Antibody Fv variants against a lipoyl-binding domain-containing protein

The target was a lipoyl-binding domain-containing protein from unclassified Candidatus Omnitrophota.

Target sequence, possibly one domain of the protein: MEVEVRVPDFEDVEKVTVSYWHFKEGDQVEEGKDLVEVATEKAVFNIPAPCSGILKTQVVKEGETIRPSEVIAVIQRQ

Starting Fv, numbered sequentially along each chain: VH: QVQLVQSGSEVKKPGASVTVSCKASGYDFIYELMHWVRQAPGQGLEWIGWIYPDVGMTNYGQKFEDRVSMTRETSISTAYMELRSLRSDDTAVYYCLTRLKRGGSTKRYWGQGTLVTVSS VL: DIQMTQSPSTLSASVGDRVTITCRASQTVGKSVAWYQQKPGKAPNILIYKASNLVNGVPARFSGGGSGTEFTLTISGLQPDDFATYYCQQSQREPWTFGQGTKVEIK

Structure prediction before any mutation:
């Protein structure tokens, strides 16, 4: 089962930049562990993994931007 | 139709904890921030923090950081706010609320409020 | 924290009047201001978002304006249903902060 990870819809934020991925595609991730650090013009946040599994897809690379509510990663749930 | 339905009023003694629940319907609960706000009797509104239900990510106001925990149960679309070490000045109506973007417009939906009374 | 200061605290008016409520932020909040109406025993209802955008379903007699540090809510042609307390709220920075409220009372 694939699980989509979305960027939170932060109040009055139009774009979000990926600062750092804590894992690479193919890595095992654990529920609750920080998955990716993102930056807005207001603050920096870490988005945790919503479940344990294999990080299948990083939709956005470090330094690239994404909009709130868009999918940033896909995890294959174990 | 969007609804946020909160748990009933509570009377607590100082030092106790309280948990307020907020059951959501009519929208995709897991992908929208849920905020908590309180209003002491006869006073203005005070923001407590938010939870992002998808991953359980939280952000608390500094005033509440040491005493508040926000959680959720995604299978029943319900958010929870626990406030610990209650004092009399925590007496307030506690609200959950969410913001939705629909058709280029923004709406905020509020729960009906939960009165928490802290008294000896 | 960004302080939001409303004036006046209380406003007495008659049906049909035009009333204006002002909200000042302690630092710029751009247009990230919302206005709420609250009646006793009820949750607040949003009227205006992003300083001037009327929420769908809110009567056209409500309008908002301003940017930066100065914001207004105007009610043109006050109706009996409009006697309530009004709050401004900034969402530019967390924590969100609200004005202290303006009670609009019947004269």
């Amino acid at each position: 089962m694939e699980v989509e990870v979305r960027v939170p819809d932060f109040e009055d934020v139009e774009k979000v930049t990926v600062s750092y991925w804590h894992f690479k595609e193919g890595d095992q991730v654990e529920e609750g562990k920080d998955l990716v650090e993102v930056a807005t013009e207001k603050a920096v946040f870490n988005i945790p993994a919503p479940c344990s599994g294999i990080l299948k897809t990083q939709v956005v690379k470090e330094g690239e931007t994404i909009r709130p509510s868009e999918v940033i990663a896909v995890i294959q749930r174990q | 139709q969007v609804q946020l339905v909160q748990s009933g009023s509570e009377v607590k003694k100082p030092g106790a904890s309280v948990t307020v629940s907020c059951k959501a319907s009519g929208y995709d609960f897991i992908y929208e921030l849920m905020h908590w706000v309180r209003q002491a009797p006869g006073q203005g509104l005070e923001w407590i923090g938010w939870i992002y239900p998808d991953v359980g990510m939280t952000n608390y106001g500094q005033k509440f950081e040491d005493r508040v925990s926000m959680t959720r149960e995604t299978s029943i679309s319900t958010a929870y706010m626990e406030l610990r070490s209650l004092r009399s000045d925590d007496t307030a109506v506690y609200y959950c609320l969410t913001r939705l973007k629909r058709g280029g417009s923004t709406k905020r939906y509020w729960g009906q409020g939960t009165l928490v009374t802290v008294s000896s | 924290d960004i302080q939001m200061t409303q004036s006046p605290s209380t406003l007495s008016a008659s049906v049909g009047d035009r009333v204006t409520i002002t909200c000042r932020a302690s630092q710029t909040v751009g247009k990230s201001v919302a206005w709420y109406q609250q009646k006793p025993g009820k949750a607040p209802n949003i009227l205006i978002y992003k300083a001037s955008n009327l929420v769908n379903g809110v009567p056209a007699r409500f309008s908002g304006g301003g940017s930066g540090t100065e914001f207004t809510l105007t009610i043109s042609g006050l109706q009996p249903d409009d006697f309530a307390t009004y709050y401004c709220q900034q969402s530019q920075r967390e924590p969100w902060t609200f004005g202290q409220g303006t009670k609009v009372e019947i004269k």

All structures and binding outcomes here were predicted by computer, and none was measured.

The first variant combined heavy-chain L33F and M57Q. Leu33 had grazed target Pro8, Asp9 and Phe10, while Met57 lay against target Phe10, Phe45 and Pro48. Computed binding went down relative to the starting design. Phe33 pressed closer to the target, but Gln57 kept only Phe45, and heavy-chain Trp50 lost Phe10. A polar amide may have suited this hydrophobic patch poorly.

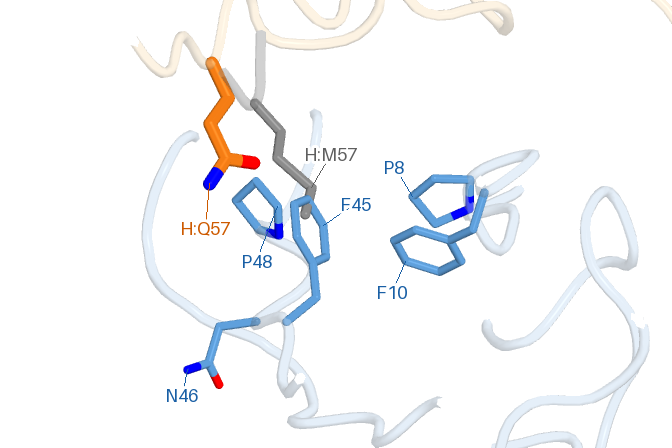
Heavy-chain M57Q near target Phe10, Phe45 and Pro48, with the old side chain gray, the new one orange and the target's residues blue. Only one of the repeated predictions is pictured each time, with dashes for its possible hydrogen bonds; only those that persist from model to model count as bonds in the text.

Heavy-chain L33K was paired with Y52L, replacing a tyrosine that rested on target Pro8. The pair was predicted to diminish binding sharply, and the complex could not be modelled reliably. A charge beside target Pro8 and Phe10, or the loss of the aromatic ring, could have been responsible.

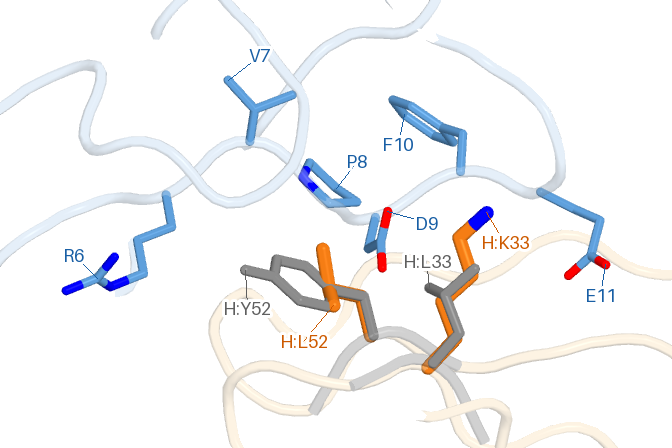
Heavy-chain L33K and Y52L laid onto the earlier design's pose, near target Arg6, Pro8 and Phe10.

Heavy-chain L33I came with D54F, where the aspartate had only brushed target Glu4, Arg6 and Pro50. Computed binding went up, and this variant became the running best. Ile33 settled against target Pro8, and Phe54 covered Val3, Val5 and Pro50. Added hydrophobic burial probably helped, although neither edit was tested alone.

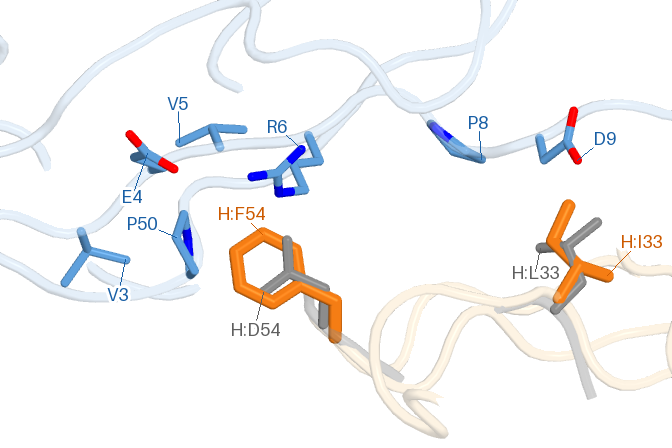
Heavy-chain D54F and L33I near target Val3, Val5, Pro8 and Pro50.

Heavy-chain R108A and light-chain K50Y were applied to this new running best. Arg108 had formed a salt bridge with target Glu11, and Lys50 had touched target Asp12 and paired with Glu14. Computed binding fell. Both bridges disappeared, though Tyr50 still met Asp12, and heavy-chain Arg99 shifted from target Asp9 to Asp12. The acidic loop apparently favored positively charged partners.

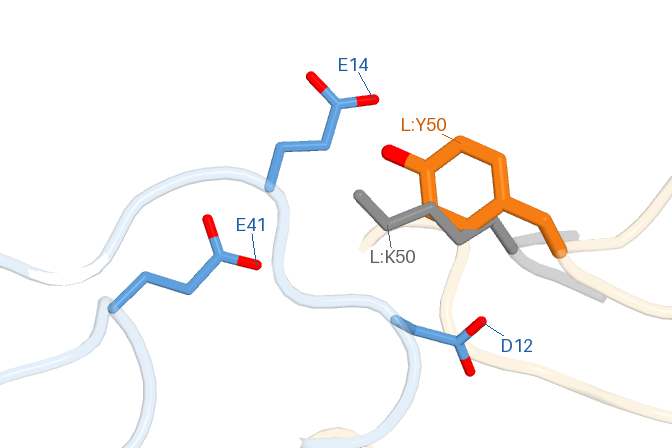
Light-chain K50Y near target Asp12 and Glu14.

Heavy-chain K101F and R108H replaced residues that formed salt bridges with target Asp9 and Glu11, respectively. These edits were predicted to diminish binding. Phe101 found no lasting contact, and the shorter, largely neutral His108 scarcely reached Glu11, again suggesting a need for long, basic side chains.

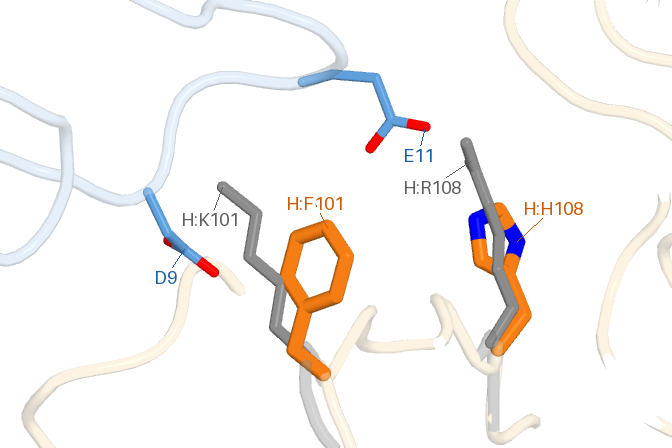
Heavy-chain R108H and K101F near target Asp9 and Glu11.

The next variant carried heavy-chain V55F and R99D. Val55 had sat against target Pro48 and Pro50, while Arg99 bridged to target Asp9 and Glu11 and hydrogen-bonded to the backbone of Asp9 and Phe10. Computed binding went down steeply. Phe55 reached further, to target Val5, Pro8 and Ile47, but Asp99 placed a negative charge beside Glu11, and heavy-chain Lys101 lost Asp9. The charge reversal likely outweighed any extra packing.

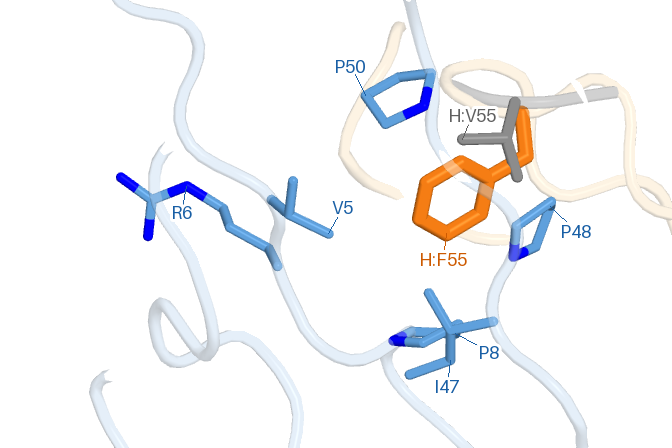
Heavy-chain V55F near target Val5, Pro8, Ile47, Pro48 and Pro50.

Heavy-chain E32R and F54W changed a glutamate close to the like-charged target Asp9 and the ring covering target Val3, Val5 and Pro50. A large drop in computed binding followed. Arg32 paired with Asp9, but heavy-chain Arg99 and Lys101 both lost their bridges to it. Trp54 missed Val5, and heavy-chain Tyr52 lost a hydrogen bond to the target Arg6 backbone. The new arginine may have displaced established partners, and the indole may have been too bulky.

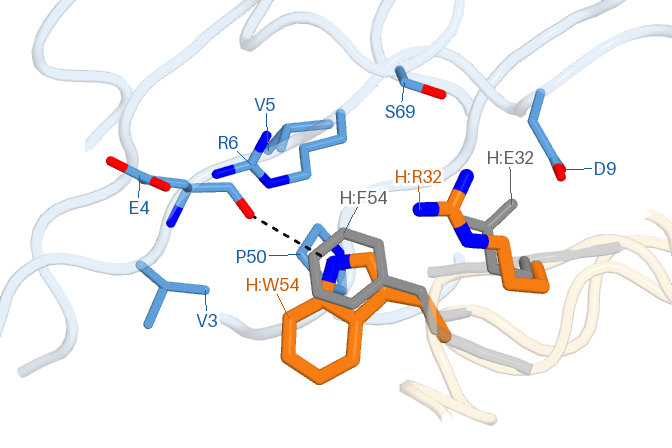
Heavy-chain F54W and E32R near target Val3, Val5, Asp9 and Pro50.

Light-chain S91L and Q92R were tried together. Ser91 had hydrogen-bonded to target Asp12 and, through its backbone, to target Lys42, which Gln92 only skimmed. Computed binding was about unchanged, and the running best stood. Leu91 traded the Asp12 bond for contact with target Glu11, while light-chain Ser32 bonded to Asp12 instead. Both new residues held Lys42 through their backbones, which may explain the tolerance.

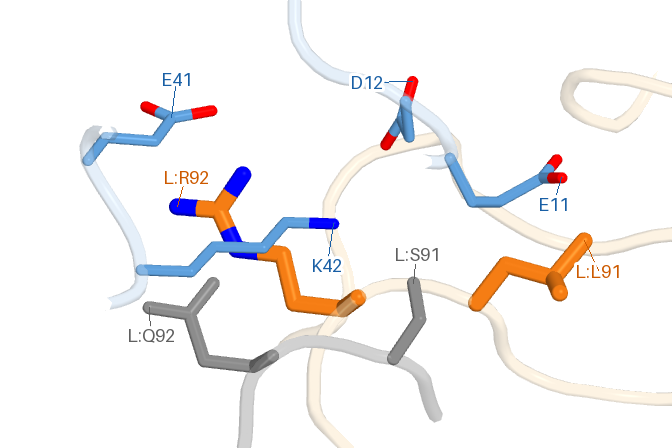
Light-chain S91L and Q92R near target Glu11, Asp12 and Lys42.

Heavy-chain E32Y and V55T revisited the glutamate near target Asp9 and the valine against target Pro48 and Pro50. Computed binding went down. Tyr32 hardly met Asp9, heavy-chain Lys101 lost its bridge there, and the more polar Thr55 kept only Pro48. These losses seemed to exceed any relief of charge repulsion.

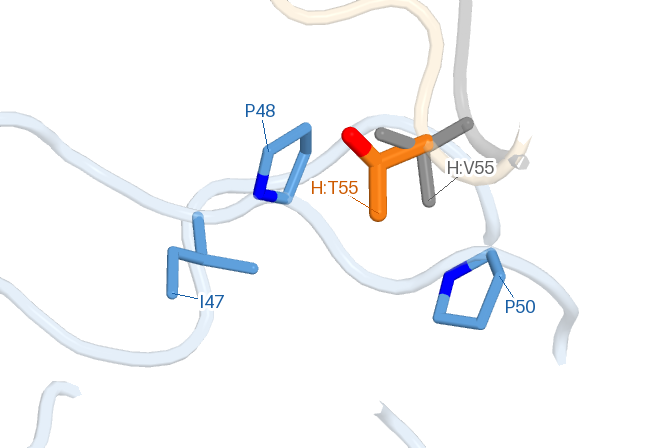
Heavy-chain V55T near target Ile47, Pro48 and Pro50.

Heavy-chain Y52F and F54Y in effect moved a hydroxyl between rings. Tyr52 had lain against target Pro8 and bonded to the Arg6 backbone, while Phe54 covered target Val3, Val5 and Pro50. The exchange was predicted to diminish binding greatly. Phe52 touched target Val7 and Pro8 but lacked the hydrogen bond, and Tyr54 left the hydrophobic patch to bond to the target Glu4 backbone. The hydroxyl appeared useful at position 52 and unwelcome at 54.

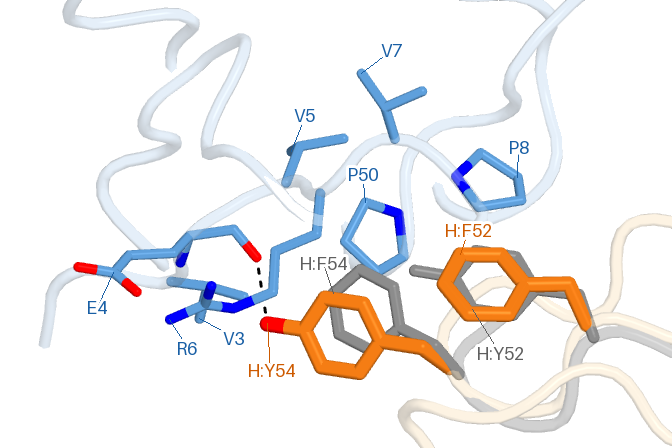
Heavy-chain F54Y and Y52F near target Glu4, Val5, Arg6, Pro8 and Pro50.

Heavy-chain G56A and R102E altered residues in CDR-H2 and CDR-H3 that had no persistent contact with the target. They were predicted to boost binding, and both were carried forward in the running best. Neither new residue engaged the target, so the contacts did not explain the gain. An effect on loop shape or flexibility was one possibility.

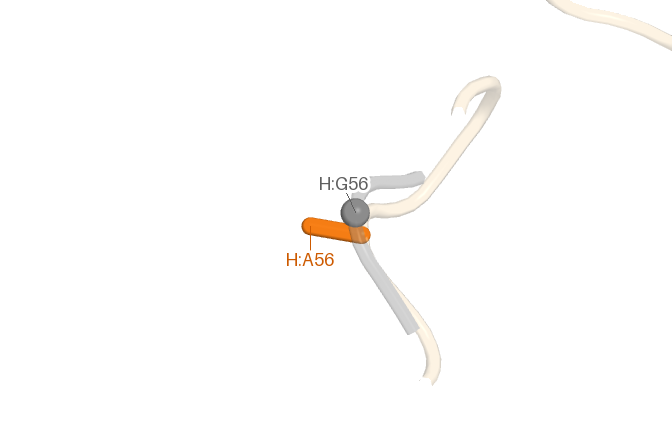
Heavy-chain G56A, with no target residue close enough to be drawn.

Light-chain G30K and K31T, in CDR-L1, also replaced residues without a lasting hold on the target. Computed binding stayed about level, and the edits were not kept. Lys30 formed a salt bridge with target Glu41, while Thr31 remained unengaged. Such a peripheral bridge may have been too exposed to water to add much.

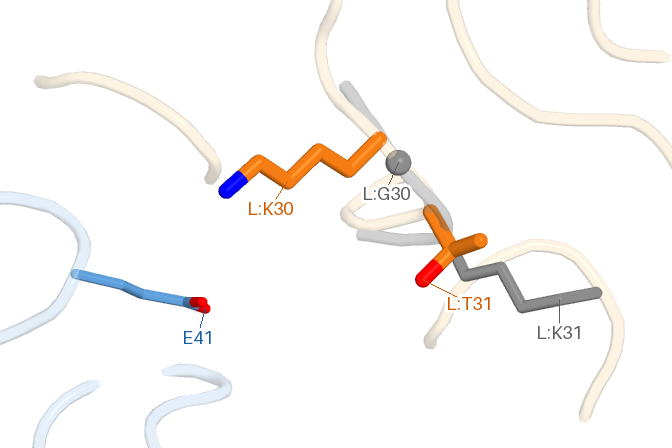
Light-chain G30K and K31T near target Glu41.

Heavy-chain R108E was combined with light-chain S32Y. Arg108 had paired with target Glu11, and Ser32 lightly touched target Asp12 and Lys42. Computed binding declined. Tyr32 lay against both and hydrogen-bonded to target Glu41, but Glu108 made no stable contact. As in the R108A variant, heavy-chain Arg99 moved from target Asp9 to Asp12, suggesting that Arg108 helped organize the charge network.

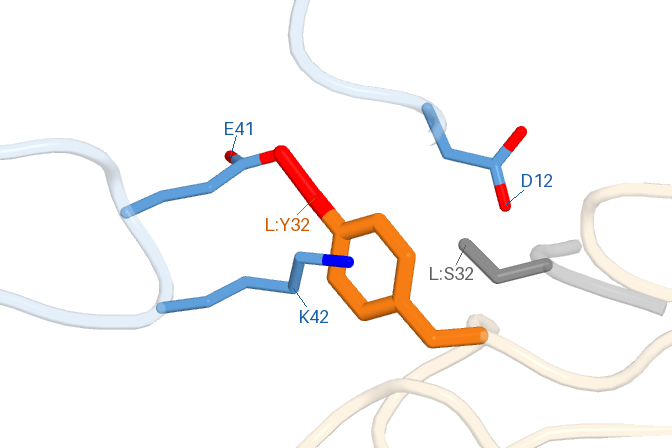
Light-chain S32Y near target Asp12, Glu41 and Lys42.

Heavy-chain F54S accompanied light-chain S91R. Phe54 had rested on target Val5 and Pro50, and Ser91 had bonded to target Asp12 and Lys42. Together they were predicted to diminish binding. Arg91 gained salt bridges with target Glu11 and Asp12, but Ser54 only grazed Pro50. The added charge pairing probably could not repay the lost hydrophobic cover.

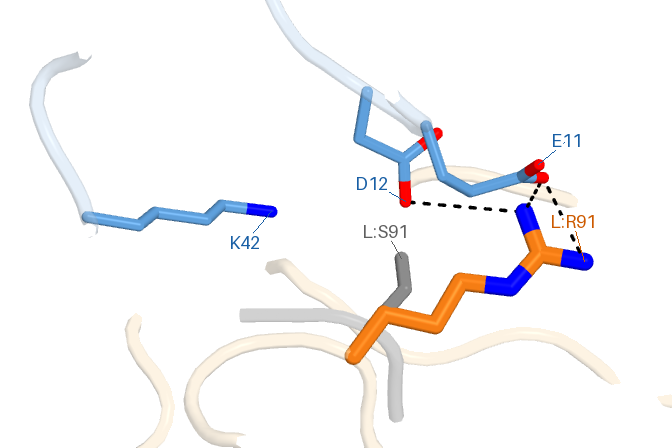
Light-chain S91R near target Glu11, Asp12 and Lys42.

Heavy-chain Y52F was next paired with R99E. Tyr52 had contacted target Arg6, Val7 and Pro8, and Arg99 had bridged target Asp9 and Glu11. Computed binding fell sharply, and no dependable complex emerged. The missing hydroxyl and an acid facing the acidic loop were both plausible causes, consistent with earlier variants at these positions.

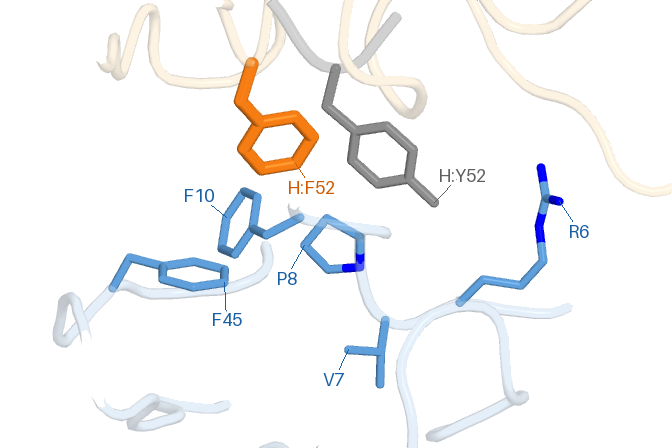
Heavy-chain Y52F near target Arg6, Val7 and Pro8.

Heavy-chain E32Q and K101R changed residues flanking target Asp9, the former sharing its charge and the latter forming a salt bridge with it. Computed binding held roughly steady, leaving the running best in place. Gln32 made little contact, while Arg101 preserved the bridge, paired with target Glu14 and bonded to the Val13 backbone. Keeping a positive partner for Asp9 seemed to matter more than adding contacts.

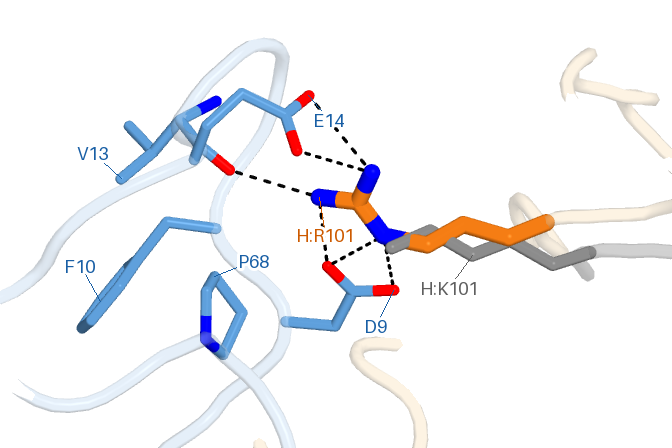
Heavy-chain K101R near target Asp9, Val13 and Glu14.

The best design overall carried heavy-chain L33I, D54F, G56A and R102E, with the light chain unchanged. Its interface was modelled with confidence, and its computed binding was far above that of the starting design.

Final sequence: VH: QVQLVQSGSEVKKPGASVTVSCKASGYDFIYEIMHWVRQAPGQGLEWIGWIYPFVAMTNYGQKFEDRVSMTRETSISTAYMELRSLRSDDTAVYYCLTRLKEGGSTKRYWGQGTLVTVSS VL: DIQMTQSPSTLSASVGDRVTITCRASQTVGKSVAWYQQKPGKAPNILIYKASNLVNGVPARFSGGGSGTEFTLTISGLQPDDFATYYCQQSQREPWTFGQGTKVEIK

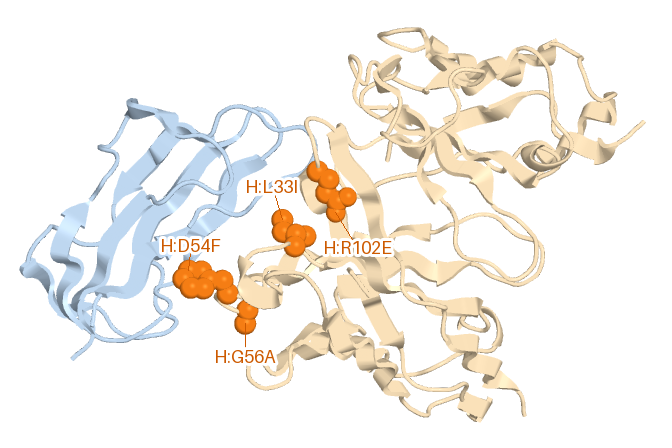
The final complex, with the target pale blue, the binder pale orange and side chains that differ from the start as orange spheres.

Because edits came in pairs, the preferences at single positions remained inferences. Against the target's hydrophobic surface, the predictions favored heavy-chain Ile33 at Pro8 and Phe10, Phe54 at Val5 and Pro50, and nonpolar Val55 and Met57 around Pro48, with Trp50 covering Phe10 and Phe45. They also favored heavy-chain Tyr52, whose ring met target Pro8 and whose hydroxyl could bond to the Arg6 backbone. Against the target's acidic loop, they favored heavy-chain Arg99 at Asp9 and Glu11, Arg108 at Glu11, lysine or arginine at 101 facing Asp9, and light-chain Lys50 at Glu14. Heavy-chain Ala56 and Glu102 were favored as a pair without an evident contact.

On the heavy chain, the predictions argued against acids at 99, loss of the positive charge at 101 or 108, removal of the Tyr52 hydroxyl, larger or polar replacements for Phe54, polar residues at 33, 55 or 57, and bulky residues at 32 that might disturb the bridges to target Asp9. New contacts did not raise computed binding when they came at the expense of these established ones.